# Reading a minibinder interface, mutation by mutation

The starting design is an 83-residue minibinder that lays two helices and a loop against a lipoprotein from Cupriavidus.

Target sequence: MLTTKLVPALMAISLTACAVTADAGEKTLTGNIQIKGNEPFPIVMMQTSQETWELIGLPIPEARALEGRQATVTGTVARAPGPNVWLPSLRVNGKAKPAQP

Starting binder sequence: SDEELKSRVDWIKEKIEKIKEYIKKEGPSEKLYKLGKKDLKEQVPDMDYSSPEEKKEVMKEFKKEMKKFKKEFKKMLKKAKKQ

Co-folded model of the target and the binder:
């Protein structure tokens, strides 16, 4: 059955701006959620395959439910990664989701 | 490098601002100040420093920031108690 009108995944990737309503400056990260520090001042972090990020604005109960699991978050870059940057940060725009595969 | 030093010091300043915002929201208390101070003293030495020299420089700046934080907390506490 060849009725898949979205078969051109390459076109969807190159034209994702039309199919995905992402705002300018949004970034998606996938990695392991970690919580550092003690209440009431914990820091939520995500260890990705490339580097570790601080997650700003993710509610602690939500982060704790995902701790030790792979998750996906979307947000706005607050502190961009770079060779001389200690701990880049992402301001999370929504809920974190468990990563499936 | 000066950029790495600045990046770590900026993180410290940002963390202190978040702690101050929480203290304002919850109501200033010595307990919350001491918890924030303890949290910073546990995290700042472990910021993955490139060299012992960099750590010494950041720790020097951290002490300055902690003195400012203490003064700012005392002002917040004084304002809250006048009520």
């Amino acid at each position: 059955m060849l009725t898949t009108k979205l078969v051109p995944a390459l076109m969807a990737i190159s034209l994702t701006a039309c199919a995905v309503t992402a705002d300018a400056g949004e970034k998606t990260l996938t990695g392991n959620i970690q919580i550092k520090g003690n209440e009431p001042f914990p820091i939520v972090m995500m260890q990705t395959s490339q580097e570790t990020w601080e997650l700003i604005g993710l509610p602690i109960p939500e982060a704790r439910a995902l701790e030790g699991r792979q998750a996906t978050v979307t947000g706005t870059v607050a502190r961009a990664p770079g060779p001389n940057v200690w701990l880049p940060s992402l301001r999370v725009n929504g809920k974190a989701k468990p990563a499936q595969p | 490098s000066d950029e790495e030093l600045k990046s770590r010091v900026d993180w410290i300043k940002e963390k202190i601002e978040k702690i101050k915002e929480y203290i304002k929201k919850e109501g200033p208390s010595e307990k919350l100040y001491k918890l924030g101070k303890k949290d910073l003293k546990e995290q700042v030495p472990d910021m993955d420093y490139s060299s012992p020299e960099e750590k010494k420089e950041v720790m020097k700046e951290f002490k300055k920031e902690m003195k400012k934080f203490k003064k700012e907390f005392k002002k917040m506490l004084k304002k809250a108690k006048k009520q």

In the binder's first helix, Glu3 and Glu4 meet target Asn84, while Trp11 rests against target Ile43, Trp86 and Leu87. Binder Glu14 and Lys18 form salt bridges with target Arg79 and Glu54, respectively, and binder Ile19 and Tyr22 cover target Phe41. The second helix runs past the target loop bearing Asn38 and Pro40, and the binder's loop places Met47 against target Trp86.

Every structure and binding effect described here is computed, and none has been measured. Mutations are always in the binder, and each design is compared with the baseline, the best design up to that point.

## 1. Positions 3 and 4

Q: What happens when glutamate 3 goes to glutamine and glutamate 4 to tyrosine?

A: The pair is predicted to strengthen binding. Near the start of the first helix, Glu4 reached only target Asn84, whereas Tyr4 also lies against Val85 and Trp86. Binder Gln3 merely grazes the target, giving up the glutamate's hydrogen bond to Asn84. An aromatic ring plausibly suits this partly hydrophobic loop, although the two effects cannot be separated. Both mutations enter the baseline.

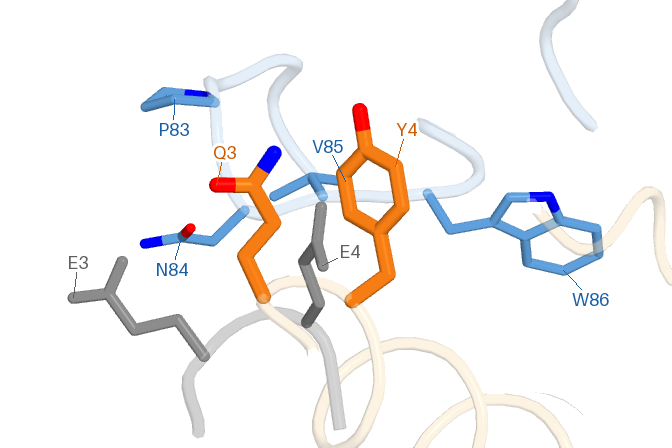
Glutamate 3 to glutamine and glutamate 4 to tyrosine beside target Pro83 through Trp86, with old side chains gray, new ones orange and target residues blue. Here and below, any dashes link polar atoms that lie close in one sampled model; the text counts only contacts that most of the models share.

## 2. Positions 39 and 43

Q: How do aspartate 39 to serine and glutamine 43 to valine fare together?

A: The design ranks better. In the second helix, Asp39 hydrogen-bonded to the backbone of target Asn38; the smaller serine bonds to that of Phe41. Binder Val43 keeps the glutamine's contact with target Ile43 and trades Gly37 for Lys36 and Met45, a sensible setting for a nonpolar side chain. Binder Lys15 also gains a salt bridge with target Glu54. Either mutation could be responsible, and both are carried forward.

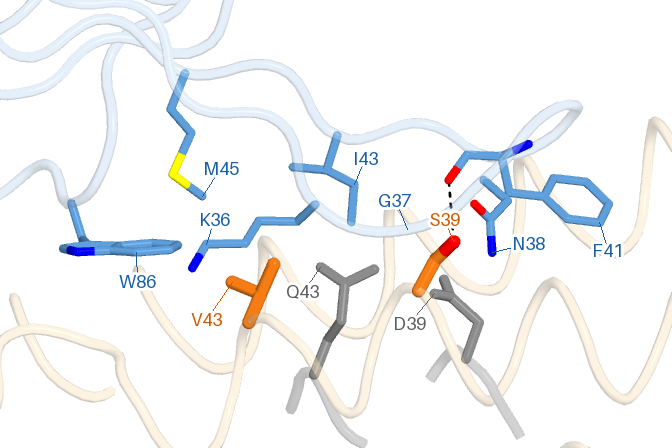
Aspartate 39 to serine and glutamine 43 to valine, with target residues including Asn38, Phe41, Ile43 and Met45.

## 3. Positions 35 and 48

Q: What about leucine 35 to isoleucine with aspartate 48 to valine?

A: The modelled interface deteriorates. Ile35, in the second helix, keeps leucine's contact with target Phe41 and adds Asn38, while loop position 48 only brushes target Trp86 before and after. However, binder Ser39 loses its packing against target Phe41, and binder Val43 leaves target Met45. Isoleucine's branch near the backbone may disturb the helix's fit, though the valine could also contribute. The baseline stays.

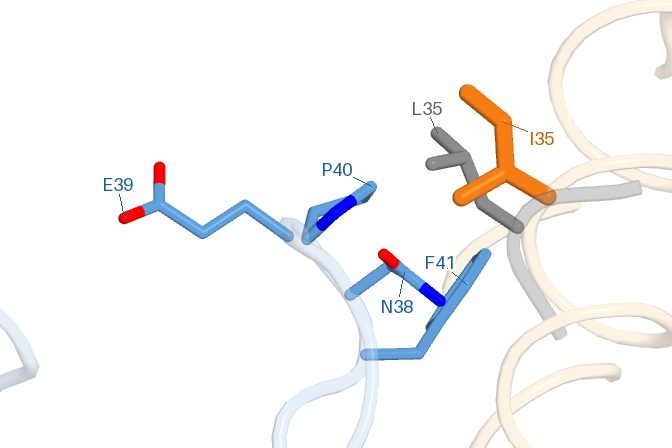
Leucine 35 to isoleucine beside target Asn38 through Phe41.

## 4. Positions 22 and 35

Q: What follows from tyrosine 22 to leucine plus leucine 35 to phenylalanine?

A: This combination is predicted to weaken binding and is dropped. Leu22, in the first helix, touches target Pro40 and Phe41 just as tyrosine did, and binder Phe35 adds Pro40 to its Phe41 contact. Binder Val43 loses target Met45, but the contacts offer no clear explanation. Moving the aromatic ring between helices may preserve the partners while spoiling the fit.

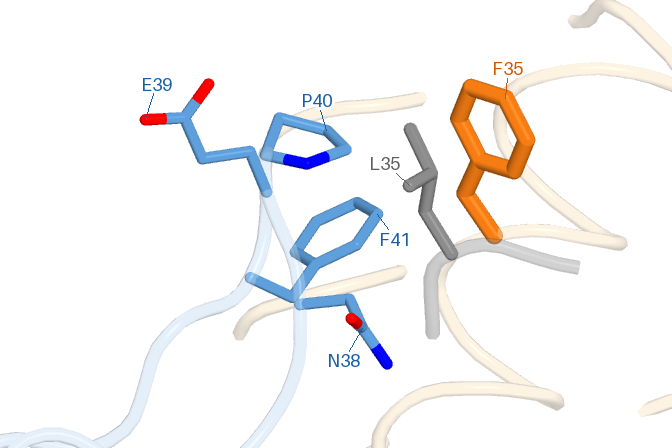
Leucine 35 to phenylalanine beside target Asn38 through Phe41.

## 5. Position 38

Q: Does lysine 38 to glutamine make a difference?

A: It is predicted to be tolerated, with essentially no change in rank. Both side chains make only glancing contact with target Asn38 from the second helix, so the positive charge appears to matter little here. The baseline keeps lysine.

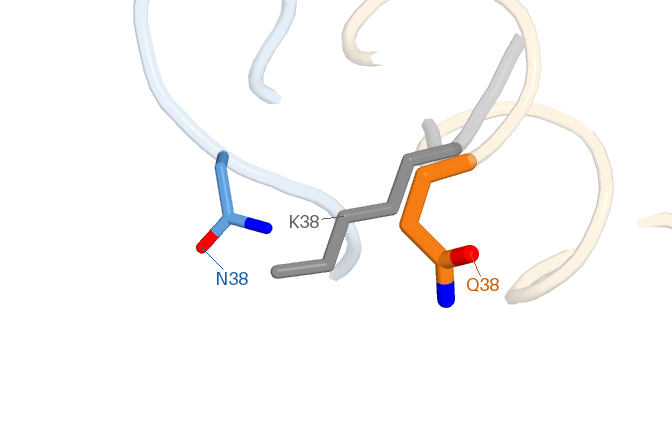
Lysine 38 to glutamine near target Asn38.

## 6. Positions 14 and 47

Q: Where do glutamate 14 to tryptophan and methionine 47 to isoleucine lead?

A: The design ranks far worse and is set aside. In the first helix, Trp14 gives up the salt bridge to target Arg79 and scarcely reaches Glu54 and Ile56. Binder Ile47 stays against target Trp86, as methionine did, but binder Tyr4 loses target Val85 and Trp86. Added bulk or altered loop packing may shift the binder; either mutation could be the cause.

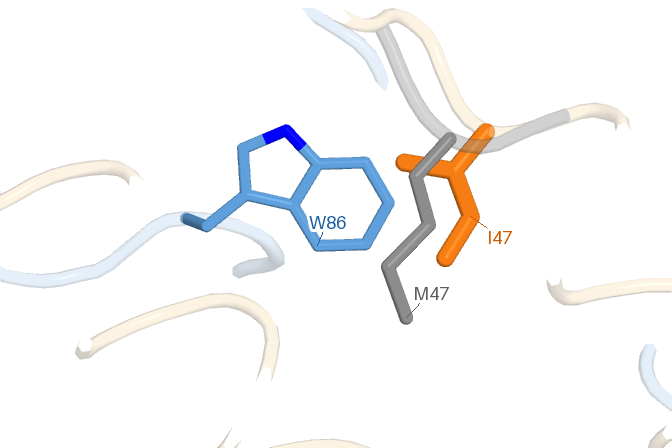
Methionine 47 to isoleucine beside target Trp86.

## 7. Position 42

Q: What does glutamate 42 to asparagine do?

A: The modelled interface improves. Asn42, in the second helix, keeps the hydrogen bond to the backbone of target Gly37 and now packs against that residue too. Binder Leu35, Lys38 and Ser39 gain contacts with the same target loop, although binder Leu32 and Val43 lose target Phe41 and Met45, respectively. A shorter, neutral side chain probably lets the helix nestle against the loop. Asn42 joins the baseline.

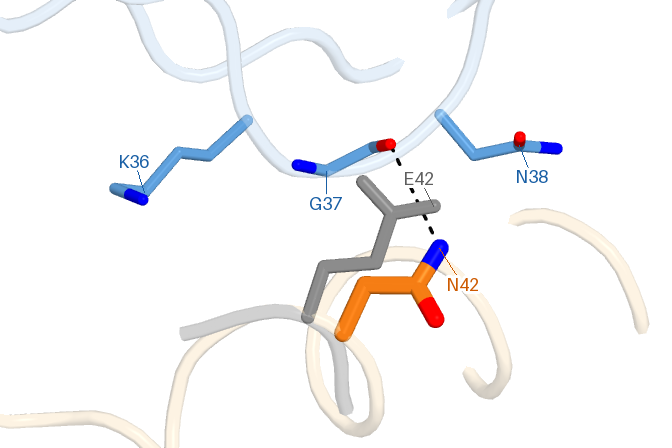
Glutamate 42 to asparagine beside target Lys36, Gly37 and Asn38.

## 8. Positions 4 and 35

Q: How does tyrosine 4 to lysine fare alongside leucine 35 to isoleucine?

A: Predicted binding weakens, so neither is kept. Binder Lys4 still spans target Asn84, Val85 and Trp86, though a flexible chain may cover them less well than a ring. Binder Ile35 adds target Asn38 to Pro40 and Phe41, while binder Lys38 and Ser39 lose their packing on that asparagine. Isoleucine also featured in design 3, making it a suspect, but it has not been tested alone.

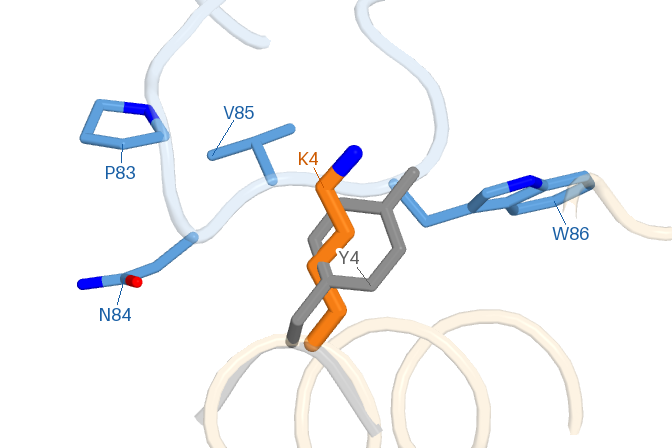
Tyrosine 4 to lysine beside target Pro83 through Trp86.

## 9. Position 35

Q: What is the effect of leucine 35 to lysine by itself?

A: It is predicted to be severely damaging. Lysine still touches target Pro40 and Phe41, but brings a charge to a nonpolar patch, where shedding water is likely to be costly. Far along the interface, binder Tyr4 loses its hold on target Asn84 through Trp86, suggesting a wider shift. Leucine remains.

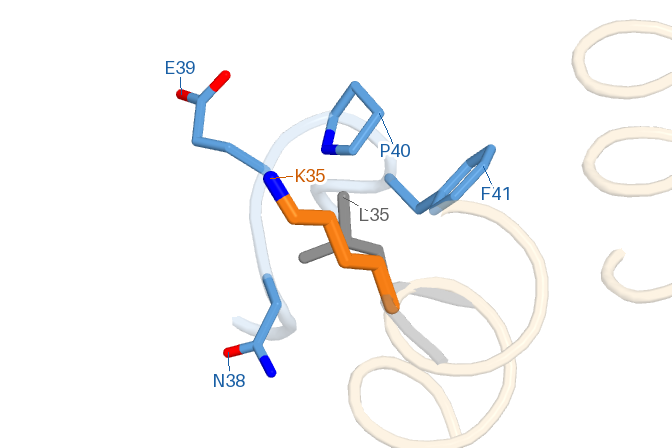
Leucine 35 to lysine beside target Asn38 through Phe41.

## 10. Positions 4 and 39

Q: What if tyrosine 4 goes to glutamate and serine 39 to aspartate?

A: Restoring these starting residues ranks far worse. Binder Glu4 hardly reaches target Asn84 and leaves Val85 and Trp86. Binder Asp39 keeps serine's hydrogen bond to the backbone of target Asn38 but loses the one to Phe41. This supports the value of tyrosine and serine as a pair without apportioning it, and the baseline retains both.

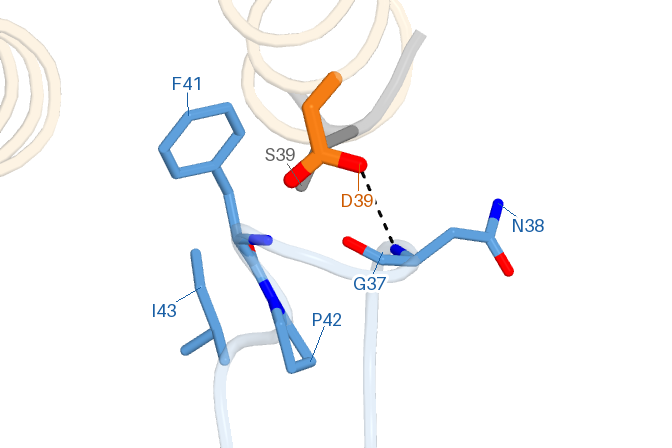
Serine 39 to aspartate among target Gly37, Asn38, Phe41, Pro42 and Ile43.

## 11. Positions 15 and 42

Q: How does the interface respond to lysine 15 to glutamate with asparagine 42 to leucine?

A: The modelled interface deteriorates, and the pair is discarded. In the first helix, Glu15 replaces a salt bridge to target Glu54 with a nearby like charge, although binder Lys18 steps in as a partner. Binder Leu42 touches target Gly37 and Asn38 but loses the hydrogen bond to Gly37. Repulsion and the missing bond are both plausible costs.

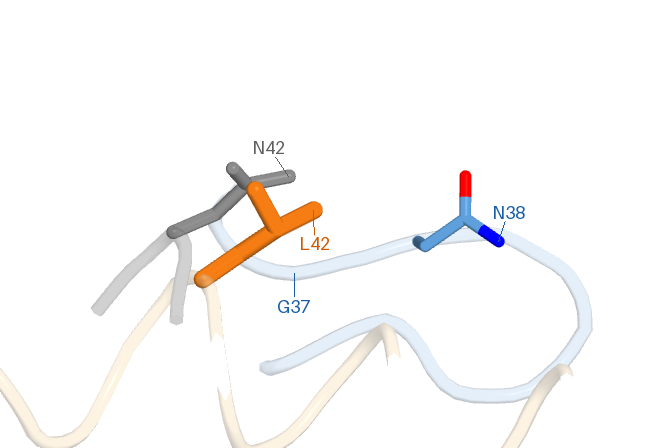
Asparagine 42 to leucine beside target Gly37 and Asn38.

## 12. Positions 8 and 14

Q: What comes of arginine 8 to lysine and glutamate 14 to leucine?

A: The design ranks about level, leaving the baseline in place. In the first helix, Lys8 lies against target Trp86 as arginine did, and both offer the ring a long, positively charged chain. Binder Leu14 has no lasting target contact, so the salt bridge to target Arg79 disappears. A new hydrogen bond from the backbone of binder Ser7 to that arginine may compensate.

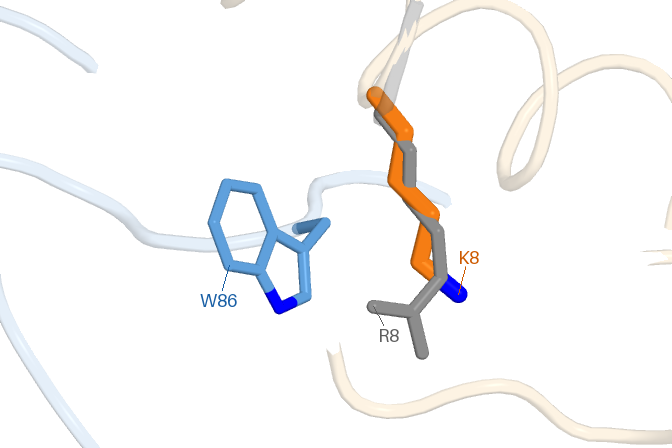
Arginine 8 to lysine beside target Trp86.

## 13. Position 22

Q: How does tyrosine 22 to tryptophan play out?

A: It is predicted to weaken binding sharply and is not adopted. Trp22 retains tyrosine's contacts with target Pro40 and Phe41, but binder Leu35 loses both, and binder Lys38 loses target Asn38. The larger ring seems to crowd the second helix off the patch they share.

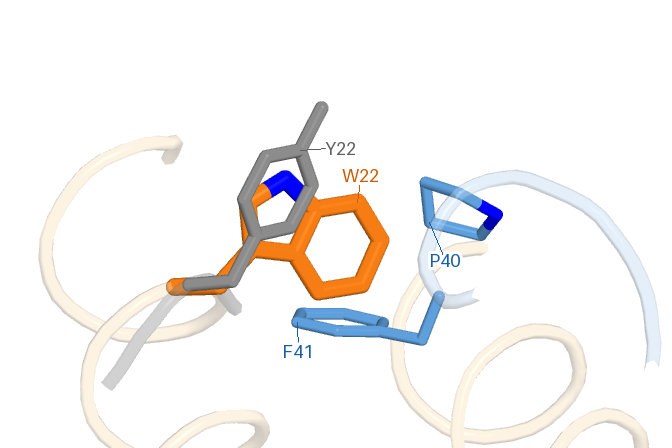
Tyrosine 22 to tryptophan beside target Pro40 and Phe41.

## 14. Position 14

Q: Does glutamate 14 to aspartate change the ranking?

A: Hardly: the mutation is predicted to be tolerated. The shorter acid loses the salt bridge to target Arg79, and binder Ser7 hydrogen-bonds to that arginine instead. Together with design 12, this suggests that the bridge is dispensable, so its loss alone is unlikely to explain design 6. The baseline keeps glutamate.

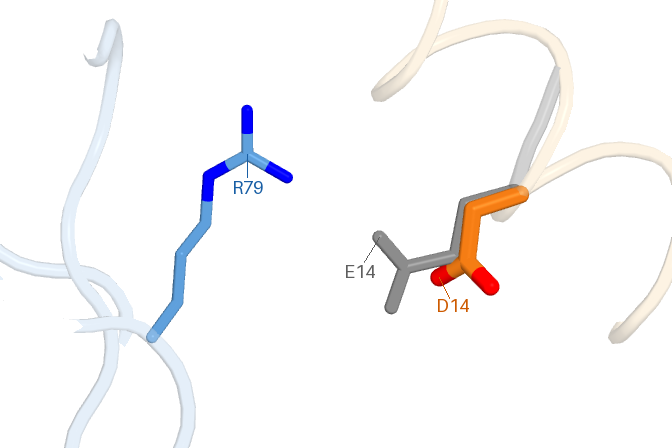
Glutamate 14 to aspartate near target Arg79.

## 15. Positions 43 and 47

Q: What results from valine 43 to methionine and methionine 47 to histidine?

A: The design ranks worse and goes no further. Binder Met43 keeps target Ile43 but exchanges Lys36 for Gly37, and binder His47 stays against target Trp86. Meanwhile, binder Leu35 loses target Phe41, and binder Asp48 loses a hydrogen bond to target Trp86. A longer chain at 43 or a more polar one at 47 could unsettle those neighbors.

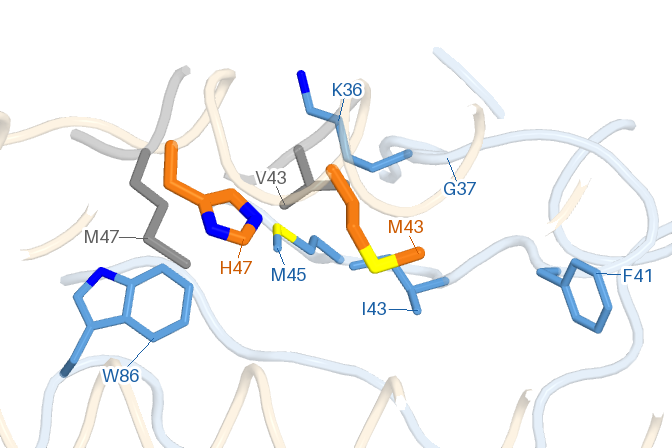
Valine 43 to methionine and methionine 47 to histidine, with target residues including Lys36, Gly37, Ile43 and Trp86.

## 16. Positions 8 and 42

Q: How do arginine 8 to tryptophan and asparagine 42 to proline perform?

A: The modelled interface deteriorates badly, so the baseline stands. Binder Trp8 keeps the contact with target Trp86, but Pro42 lets go of target Gly37, and binder Leu35, Ser39 and Val43 each lose some packing. Proline lacks the backbone NH that a helix relies on and may distort the second helix, though tryptophan's share is unknown.

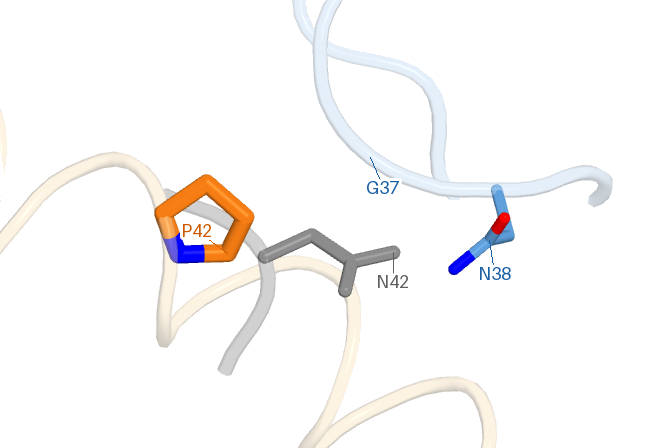
Asparagine 42 to proline near target Gly37 and Asn38.

## 17. Positions 4 and 14

Q: What happens with tyrosine 4 to tryptophan and glutamate 14 to proline?

A: Predicted binding is much weaker, and both are dropped. Binder Trp4 only skims target Asn84, losing Val85 and Trp86. Binder Pro14 gives up target Arg79, and binder Ser7 loses its hydrogen bond to the backbone of target Trp86 while gaining others. Since the salt bridge appears dispensable, a bent first helix or an ill-fitting ring is the likelier cause.

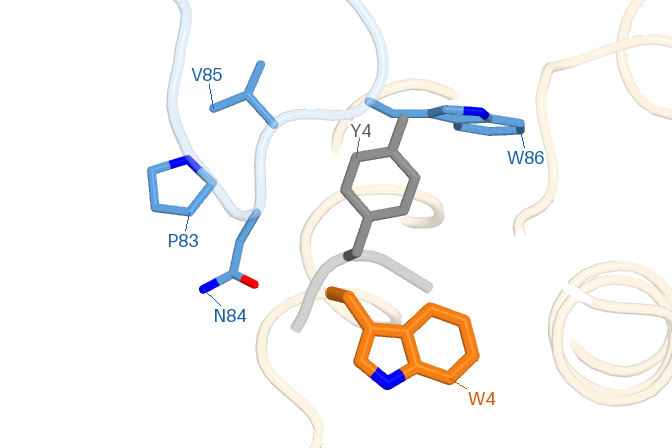
Tyrosine 4 to tryptophan near target Pro83 through Trp86.

## 18. Positions 19 and 23

Q: What about isoleucine 19 to arginine with isoleucine 23 to tyrosine?

A: The pair is predicted to be highly damaging and is not kept. In the first helix, Arg19 maintains contact with target Phe41, and Tyr23 packs against that ring where isoleucine only brushed it. Yet binder Tyr4 loses target Val85 and Trp86, and binder Ser39 loses target Gly37. Extra charge and bulk around the phenylalanine may displace the binder.

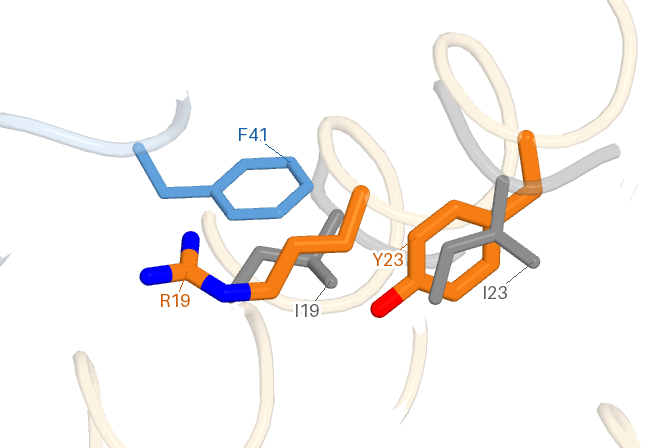
Isoleucine 19 to arginine and isoleucine 23 to tyrosine beside target Phe41.

## What this target wants

The best overall is design 7, which carries Gln3, Tyr4, Ser39, Asn42 and Val43. It ranks far better than the start, and its interface is predicted with confidence.

Final binder sequence: SDQYLKSRVDWIKEKIEKIKEYIKKEGPSEKLYKLGKKSLKNVVPDMDYSSPEEKKEVMKEFKKEMKKFKKEFKKMLKKAKKQ

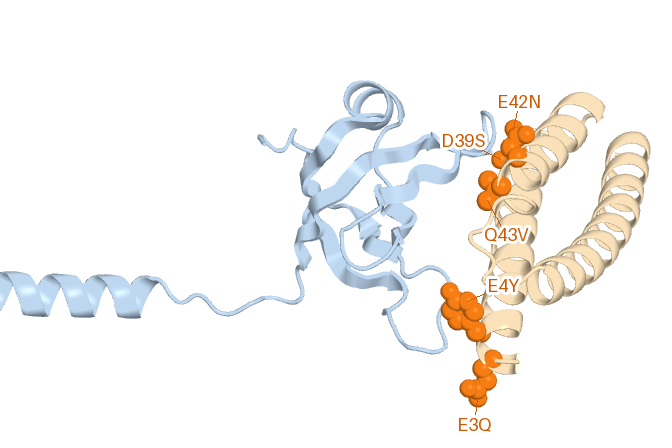
The final complex, with the target pale blue, the binder pale orange and side chains that differ from the start as orange spheres.

The predictions favor closely fitted, largely nonpolar cover for target Pro40 and Phe41, supplied by binder Ile19, Tyr22 and Leu35. Around target Trp86, they favor keeping binder Tyr4 and Met47, with arginine or lysine at position 8. Binder Trp11 also sits here in both the starting and final models, but was never varied.

Along the target's Gly37 loop, the models prefer small, neutral hydrogen-bonding side chains, binder Ser39 and Asn42, next to a compact Val43 against target Ile43. A positive charge at binder position 15 complements target Glu54. Binder positions 14 and 38 allow some latitude.

The clearest things to avoid are lysine at binder position 35 and tryptophan at 22, each predicted to be very damaging alone. Paired mutations also argue against helical prolines, acids at 4, 15 and 39, and added bulk around target Phe41, with less certainty about each individual change.